# Fitting a minibinder to a DNA glycosylase

The surface this binder covers on 3-methyladenine DNA glycosylase, a DNA repair enzyme from Actinomycetes, is a mix of helices and loops. One part is rich in positively charged arginine and lysine. Another offers leucine, valine and proline side chains, with a histidine and an aspartate nearby.

Target sequence: MASDELLLLRQRPDWPAAVRELRVRAEKHGAAASAAARTYAQVYAGRRGAMVFDVVASRQRRYEQRVLPLVDRWASEHAPGTLAIMATSPPDPVTYGLLASEPRTMRTIARNLVDLANRLGVDEDRACLEWAEDVRALEHAHGLDPVVGAVKGIGPALFAYLRMRCGADALKPDVRVAKGLRALGFRVPGDQHSIMVVARAAAAEIDFDLLTLDQLLWLDGA

The starting design, a helical minibinder of 84 residues: VRQLTRAERDAFASFSAVLAALEALLEEIDDAMDDLAFMDEEDLTPEQRERRRALEELSRETHRLYAQYSVRRVRRWLETGSTR

Predicted starting complex, target first:
């Protein structure tokens, strides 16, 4: 069923042409995007502390040049890099070149997710996925989530990113995604809620989930 | 319900103005929380515990308003093309 948002967007004169450009891109790169999406959560299977590091450190840093080396260092020094380990051994901010608050945010999120795993009686991977699915209704109201979204240092983009890394169907509503959609011809206001609404509608037009759309825009958004 | 002043009406002339005010309030709450946000319950004095609780409640209500106005702004944009 088409959402009310999609029905309104379809009435815009720019929408059909932008969707055609999106279909062209999906035809060319969709298989690679789908493959990337399928493995996205698996990168941090069994090392959900490293996942939390990745997400928190991603604020205002180049991913491959700055974030990934720091994550890999911490994960190697604290193998296997679980949430339980992050809750007791967050990175030293001076040694890692992080903001002083960032390891405290990492520790708080890790502790909250370990507590959730214990309450649910499941392992860390399952607890992360269940959290990410349960808070789907909060994608426009991340600060109402006491487990992650309300934690100091987490905005809507990092909230969505953590959900994606946990294996939920989400998309990071950031400048990169907005730019990628605009390059195809979509009108997208700059606020994160509008980015999410347009992205969800665009994904529906080509029968993609949000994570696959995110990866489609990432792989060719250079 | 009292009549709004001209300044109050101007402040609510657009959803974007309301959202900016709510963002500023969230920044003030964050500054007031300071280290309290990261302290364990057992390390808080009774005064600090009450202060944190009050700030957390204010933060939740502010986030609820922010979400409501964000949804309204997106809906207006979908219906009219205006991002006000």
């Amino acid at each position: 069923m088409a959402s009310d948002e999609l029905l309104l967007l379809r009435q815009r004169p720019d929408w059909p042409a932008a969707v055609r450009e999106l279909r062209v891109r999906a035809e060319k790169h969709g298989a690679a995007a789908s493959a990337a999406a399928r493995t996205y959560a698996q990168v941090y299977a069994g090392r959900r502390g490293a996942m939390v590091f990745d997400v928190v450190a991603s604020r205002q840093r180049r991913y491959e040049q700055r974030v990934l080396p720091l994550v890999d260092r911490w994960a190697s020094e604290h193998a296997p890099g679980t949430l339980a380990i992050m809750a007791t051994s967050p990175p030293d901010p001076v040694t890692y070149g992080l903001l002083a608050s960032e390891p405290r945010t990492m520790r708080t999120i890790a502790r909250n997710l370990v507590d959730l795993a214990n309450r649910l009686g499941v392992d860390e991977d399952r607890a992360c996925l269940e959290w990410a699915e349960d808070v789907r209704a909060l994608e426009h109201a991340h600060g109402l989530d006491p487990v992650v979204g309300a934690v100091k240092g987490i905005g809507p983009a990092l909230f969505a990113y953590l959900r994606m890394r946990c294996g939920a169907d989400a998309l990071k509503p950031d400048v990169r995604v907005a730019k990628g959609l605009r390059a195809l011809g979509f009108r997208v206001p700059g606020d994160q809620h509008s980015i999410m609404v347009v992205a969800r509608a665009a994904a529906a037009e080509i029968d993609f989930d949000l994570l696959t759309l995110d990866q489609l825009l990432w792989l060719d958004g250079a | 319900v009292r009549q709004l002043t001209r300044a109050e009406r101007d402040a609510f002339a657009s959803f974007s103005a309301v959202l900016a005010a709510l963002e500023a309030l969230l920044e003030e709450i964050d500054d007031a929380m300071d280290d309290l946000a990261f302290m364990d319950e057992e390390d808080l004095t009774p005064e600090q515990r009450e202060r944190r609780r009050a700030l957390e409640e204010l933060s939740r209500e502010t986030h609820r308003l922010y979400a409501q106005y964000s949804v309204r702004r997106v809906r207006r944009w979908l219906e009219t093309g205006s991002t006000r």

The structures and binding effects described here are computed, so treat them as plausible estimates rather than measurements. Each candidate makes one substitution in the parent, the best design so far, and is compared with it.

## 1. Tyrosine in place of Arg73

With tyrosine in place of Arg73, in the binder's third helix, the candidate comes out behind in the prediction. The arginine forms a salt bridge with the target's Asp191. Tyrosine still touches that aspartate and hydrogen bonds to it, but carries no charge.

Elsewhere, the binder's Tyr66 gains hydrogen bonds to the target's Gln192 and His193, while contacts with the target's Ala141 and Ser194 drop away. The cost may lie in accommodating the ring as well as in losing the charge. Arg73 stays.

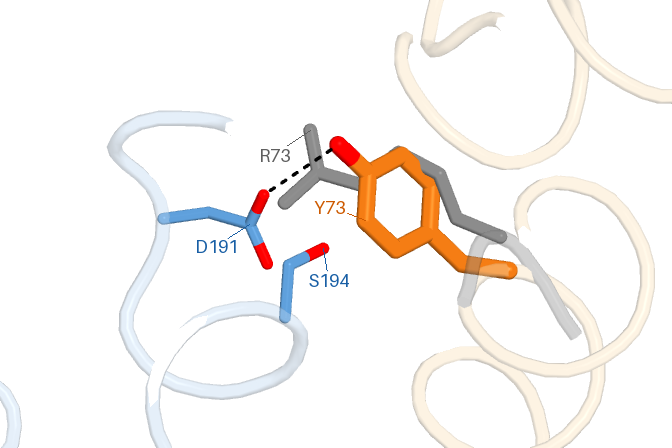
Tyrosine (orange, the new side chain) in place of Arg73 (gray, the old), with the target's Asp191 and Ser194 in blue. Only one of the repeated predictions is pictured each time, with dashes for its possible hydrogen bonds; the description keeps to bonds found in a majority of the models.

## 2. Aspartate in place of Phe38

Aspartate in place of Phe38, in a binder loop, is predicted to weaken binding sharply. The phenylalanine ring lies against the target's Ser101, Arg104 and Lys152, whereas aspartate finds no lasting partner. The binder also loses its backbone hydrogen bonds with Lys152 and the salt bridge from its Asp35 to Arg104, although its Asp34 now pairs with the lysine.

An acid might seem a natural match for this positive patch. But arginine and lysine have long hydrocarbon stems, and a ring resting on them probably steadies the whole loop.

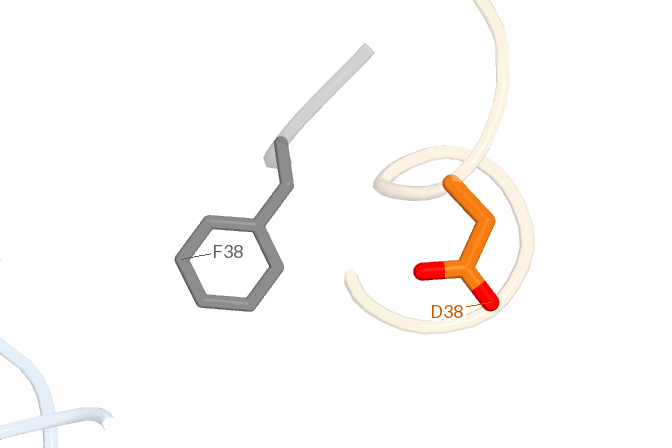
Aspartate in place of Phe38, with the old binder laid onto the new pose and no target residue near enough to draw.

## 3. Glutamine in place of Trp77

The modelled interaction gets much weaker with glutamine in place of Trp77, late in the binder's third helix. Tryptophan nestles among the target's Leu9, Arg12, Arg187, Pro189 and Val198, and makes a backbone hydrogen bond with Arg12.

With glutamine, the binder cannot be placed reliably, so there are no new contacts to read. A smaller, polar side chain presumably cannot replace a broad ring that reaches several segments of the target at once.

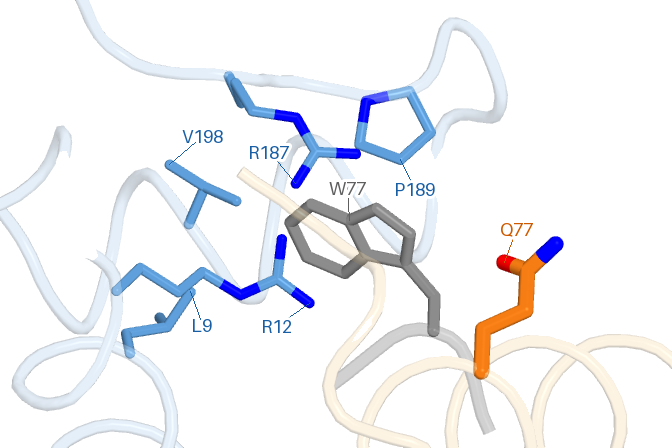
Glutamine in place of Trp77, laid onto the parent's pose among the target's Leu9, Arg12, Arg187, Pro189 and Val198.

## 4. Glutamate in place of Arg73

Glutamate in place of the binder's Arg73 leaves the candidate far behind in the prediction. Where the parent has a salt bridge to the target's Asp191, this substitution would set one negative charge beside another. Repulsion is the likely explanation, though the candidate's position on the target is too uncertain to show it directly.

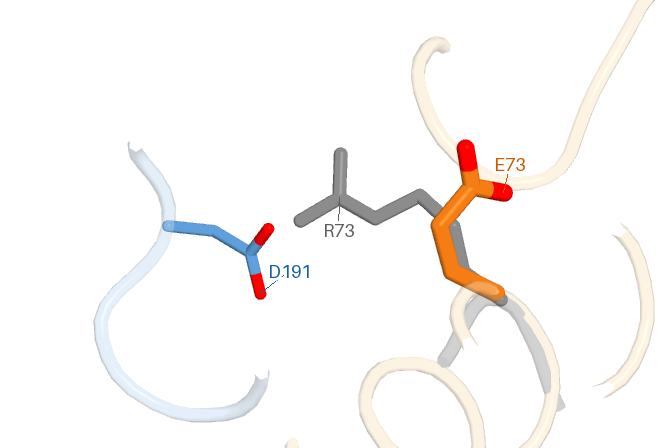
Glutamate in place of Arg73, laid onto the parent's pose beside the target's Asp191.

## 5. Glutamate in place of Asp30

In the binder's second helix, glutamate in place of Asp30 is predicted to weaken binding. Aspartate holds the target's Lys152 through a salt bridge and a backbone hydrogen bond, while glutamate merely touches it. The binder shifts, its Asp34 and Ala37 lose interactions with that lysine, and its His63 leaves the target's Leu144.

The charge is the same, so geometry seems responsible: one extra methylene group can put a carboxylate out of position.

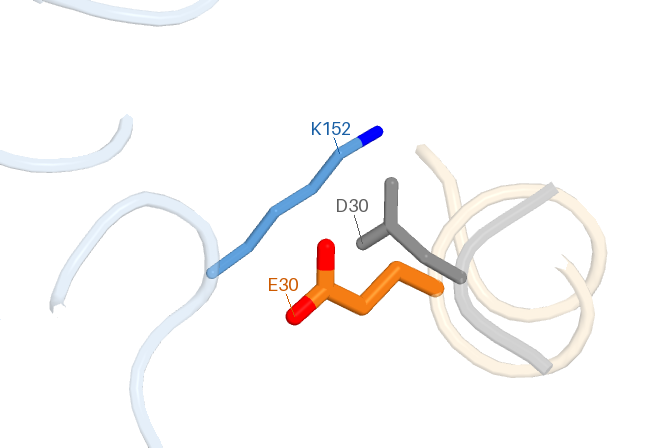
Glutamate in place of Asp30, next to the target's Lys152.

## 6. Glutamine in place of Val74

Putting glutamine in place of Val74, on the binder's third helix, makes the modelled interaction far weaker. Valine fits against the target's His193, Ser194 and Val197, about a helical turn from the binder's Trp77. The candidate yields no trustworthy bound arrangement. Most likely the site suits a compact, nonpolar group and has trouble burying a longer side chain whose amide needs hydrogen bond partners.

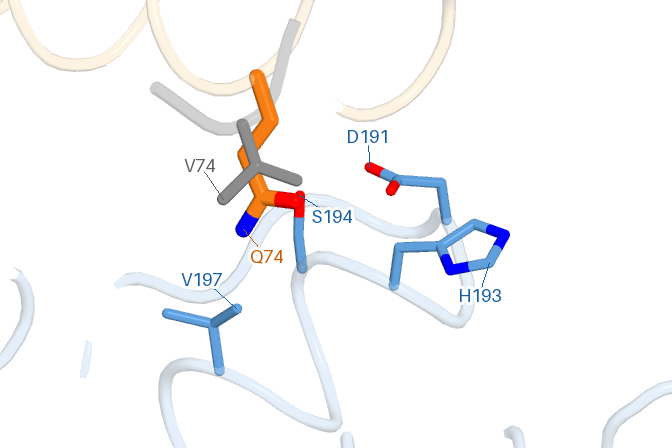
Glutamine in place of Val74, laid onto the parent's pose with the target's Asp191, His193, Ser194 and Val197.

## 7. Tryptophan in place of His63

With tryptophan in place of His63, earlier in the binder's third helix, the candidate comes out ahead in the prediction. Histidine covers the target's Gly143 and Leu144, and tryptophan extends that coverage to Ala141 and His142. Glycine has no side chain, leaving its backbone open to a broad, flat ring.

The wider contact apparently outweighs what the binder gives up: Asp34's backbone hydrogen bond with the target's Lys152, and Ala67's contact with Ala141. This candidate becomes the parent.

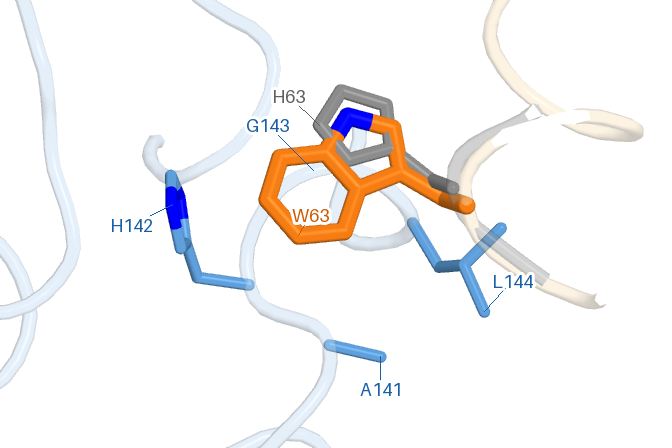
Tryptophan in place of His63, with the target's Ala141, His142, Gly143 and Leu144.

## 8. Tryptophan in place of Arg64

One position along the binder, tryptophan in place of Arg64 is predicted to weaken binding. Arginine leans on the target's Leu144, but the larger tryptophan only grazes it. The binder's Tyr66 gains a hydrogen bond to the target's His193, while its Val74 loses touch with the target's Ser194. Here a flexible chain seems to fit better than a rigid ring, and Arg64 stays.

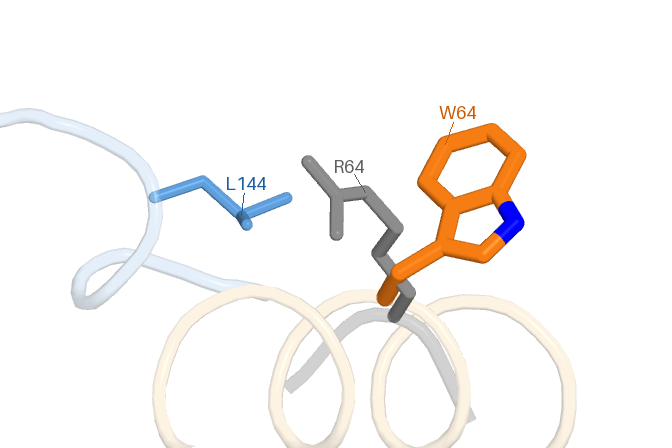
Tryptophan in place of Arg64, near the target's Leu144.

## 9. Tyrosine in place of Arg64

Tyrosine in place of the binder's Arg64 comes out behind in the prediction. This ring does keep contact with the target's Leu144, so losing the leucine cannot explain both results at this position.

Further along the binder, Tyr66 gains hydrogen bonds to the target's Gln192 and His193, but Ser70 loses its own to His193 and Val74 parts from the target's Ser194. Both aromatic substitutions may disturb how the helix sits.

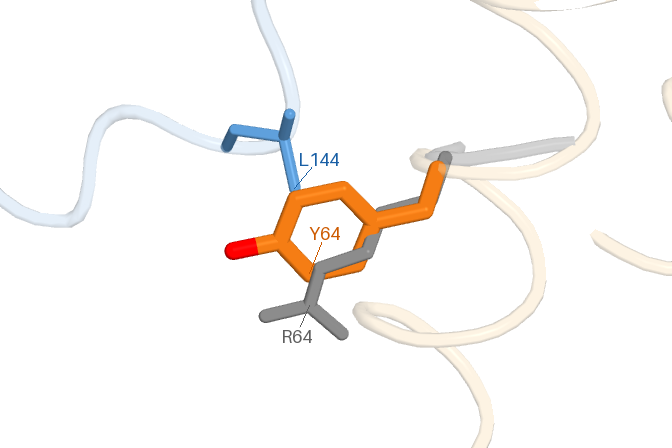
Tyrosine in place of Arg64, beside the target's Leu144.

## 10. Phenylalanine in place of Tyr66

The modelled interaction gets weaker with phenylalanine in place of Tyr66, in the binder's third helix. Tyrosine only brushes the target's His140, and phenylalanine skims both His140 and His193. The binder's Ser70 also loses its hydrogen bond to His193.

Only a hydroxyl group has been removed. It may suit these polar surroundings, but such faint contacts leave the cause unclear.

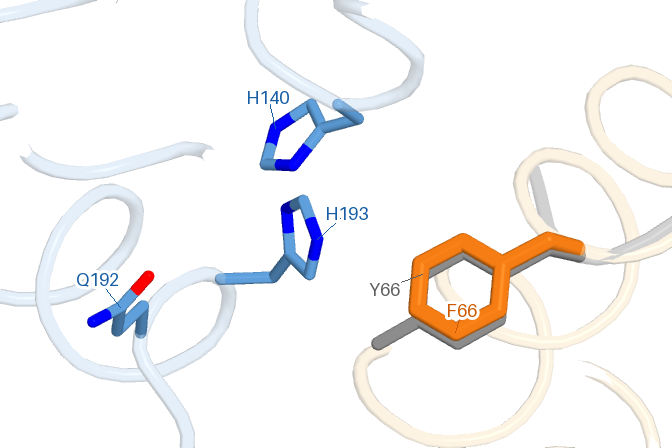
Phenylalanine in place of Tyr66, with the target's His140, Gln192 and His193.

## 11. Methionine in place of Phe38

Methionine in place of Phe38, in the binder's loop, is predicted to weaken binding greatly. Although nonpolar, it keeps none of the ring's steady contacts with the target's Ser101, Arg104 and Lys152. The binder's Asp30 loses its salt bridge and backbone hydrogen bond to Lys152, and its Asp35 separates from Arg104. Its Asp34 again picks up a salt bridge to the lysine.

Together with the aspartate result, this suggests that the site needs the shape of the ring, and that greasiness alone is not enough.

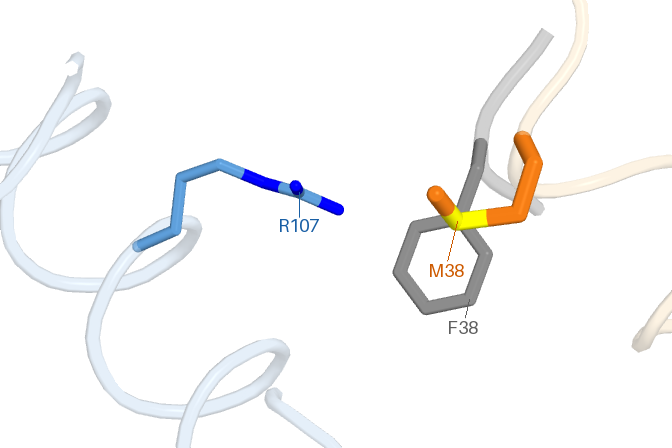
Methionine in place of Phe38, with the old binder laid onto the new pose and the target's Arg107 drawn.

## 12. Glutamine in place of Arg73

Glutamine in place of the binder's Arg73 comes out about level in the prediction. A hydrogen bond to the target's Asp191 replaces the salt bridge. The binder's Tyr66 takes over from its Ser70 in hydrogen bonding to the target's His193, and its Arg64 and Val74 give up some packing.

A positive charge therefore appears dispensable here. A slender, neutral hydrogen bond donor is tolerated, whereas bulky tyrosine and negative glutamate, both tried on the earlier parent, are not. The parent keeps its arginine.

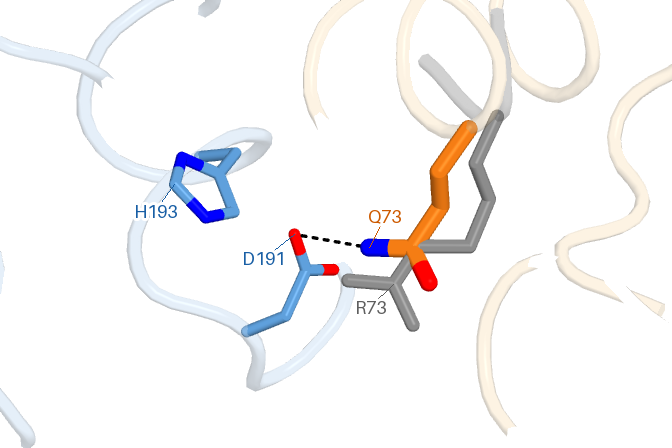
Glutamine in place of Arg73, with the target's Asp191 and His193.

## 13. Glycine in place of Ala11

In the binder's first helix, glycine in place of Ala11 is predicted to strengthen binding. Neither residue makes sustained contact with the target, and the only interface change is that the binder's Val74 no longer touches the target's Ser194.

The contacts do not explain this gain, and since glycine usually destabilizes helices, it makes a poor general rule. The candidate becomes the parent, carrying both Gly11 and Trp63.

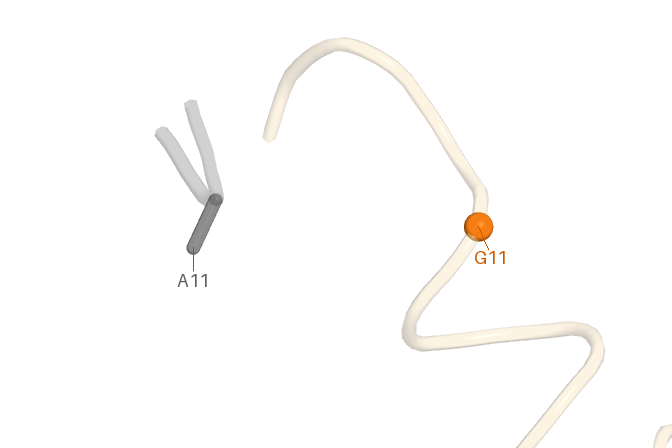
Glycine in place of Ala11, with the old binder laid onto the new pose and no target residue within drawing range.

## 14. Aspartate in place of Glu23

Aspartate in place of Glu23, in the binder's second helix, leaves the modelled interaction essentially unchanged. Neither acid engages the target, and the other contacts hold. Side chain length, which matters at the binder's Asp30, seems unimportant when there is no partner to reach. The substitution is not kept.

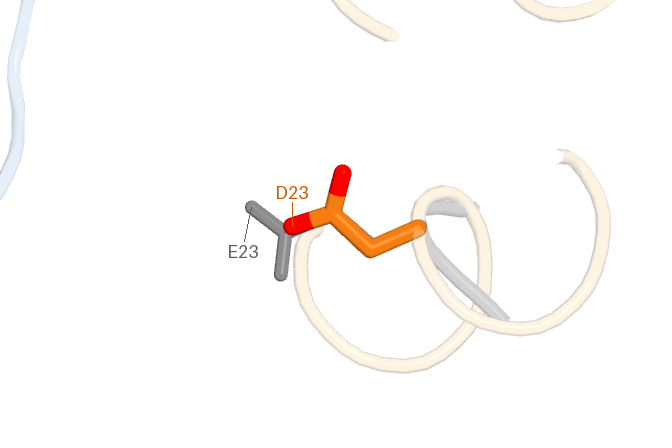
Aspartate in place of Glu23, with no target residue close enough to appear.

## 15. Alanine in place of Tyr66

With alanine in place of the binder's Tyr66, the candidate falls far behind in the prediction. The light touch on the target's His140 disappears, and the binder's Val71 comes away from the target's His193.

These small changes hardly account for so large an effect. Since removing the hydroxyl costs something and removing the ring costs more, tyrosine may help support the binder's shape or seat this helix.

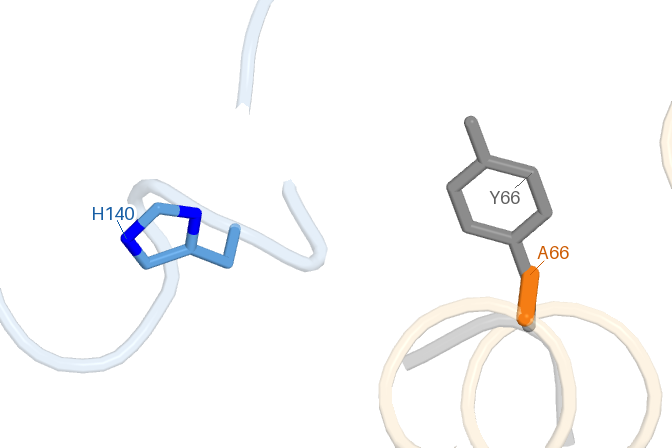
Alanine in place of Tyr66, near the target's His140.

## 16. Aspartate in place of Val71

Predicted binding stays about the same with aspartate in place of Val71, on the binder's third helix. Valine rests against the target's His193, which aspartate scarcely reaches, and the binder's Val74 loses contact with the target's Val197. Position 71 probably lies at the rim of the interface, where a charge can remain in water. The parent keeps valine.

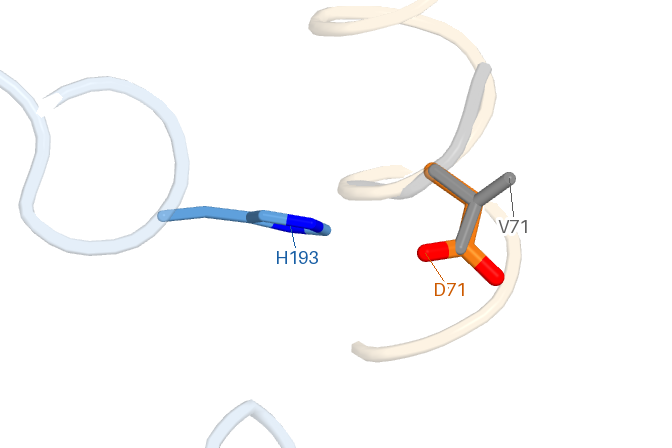
Aspartate in place of Val71, beside the target's His193.

## 17. Glycine in place of Asp34

Glycine in place of Asp34, in the binder's loop, makes little difference to the modelled interaction. In this parent the aspartate makes only glancing contact with the target's Lys152, as does glycine, so there is apparently little to lose. The binder's Trp77 and Gly81 pick up interactions with the target's Arg187, while its Val74 slips off the target's Val197. The parent is unchanged.

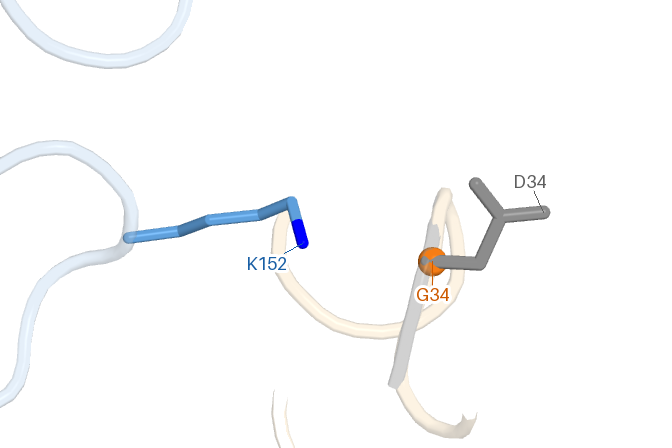
Glycine in place of Asp34, near the target's Lys152.

## What this target wants from a binder

The best design overall is candidate 13, with tryptophan in place of His63 and glycine in place of Ala11. It comes out far ahead of the starting design in the prediction, and its interface is modelled with confidence.

Final sequence: VRQLTRAERDGFASFSAVLAALEALLEEIDDAMDDLAFMDEEDLTPEQRERRRALEELSRETWRLYAQYSVRRVRRWLETGSTR

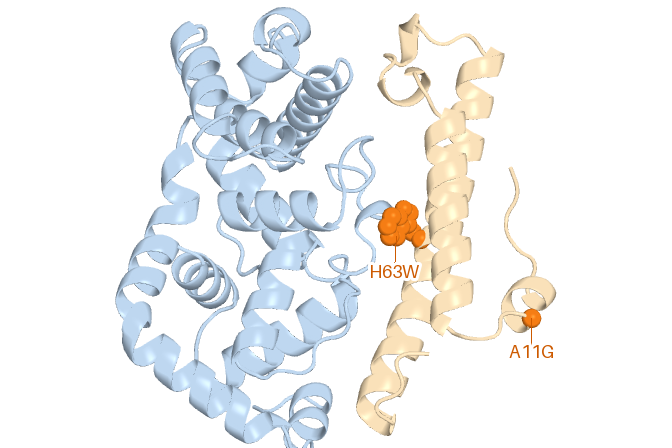
The whole final complex, with the target in pale blue, the binder in pale orange and the substituted positions, Gly11 and Trp63, as orange spheres.

Along the binder's third helix, the predictions favor well-fitted nonpolar side chains. Trp77 sits among the target's Leu9, Arg12, Pro189 and Val198, compact Val74 meets the target's His193 and Val197, and Trp63 spreads across the target from Ala141 to Leu144. Binder position 73 suits arginine or glutamine opposite the target's Asp191. Arginine fares best of the residues tried at position 64, as does tyrosine at 66 despite its sparse contacts.

At the target's positive patch, the predictions favor a phenylalanine at binder position 38, lying against the target's Arg104 and Lys152, and a short acid at position 30 to pair with that lysine. The binder's Asp35 and Asp40 add salt bridges to the target's Arg104 and Arg111, though neither is tested by substitution.

The changes to avoid in the binder are glutamine at 74 or 77, an acid or a bulky ring at 73, aromatics at 64, a longer acid at 30, and removing the ring at 38 or 66. Positions 23, 34 and 71 each tolerate the substitution tried, and glycine at 11 is favored for reasons the modelled contacts do not reveal.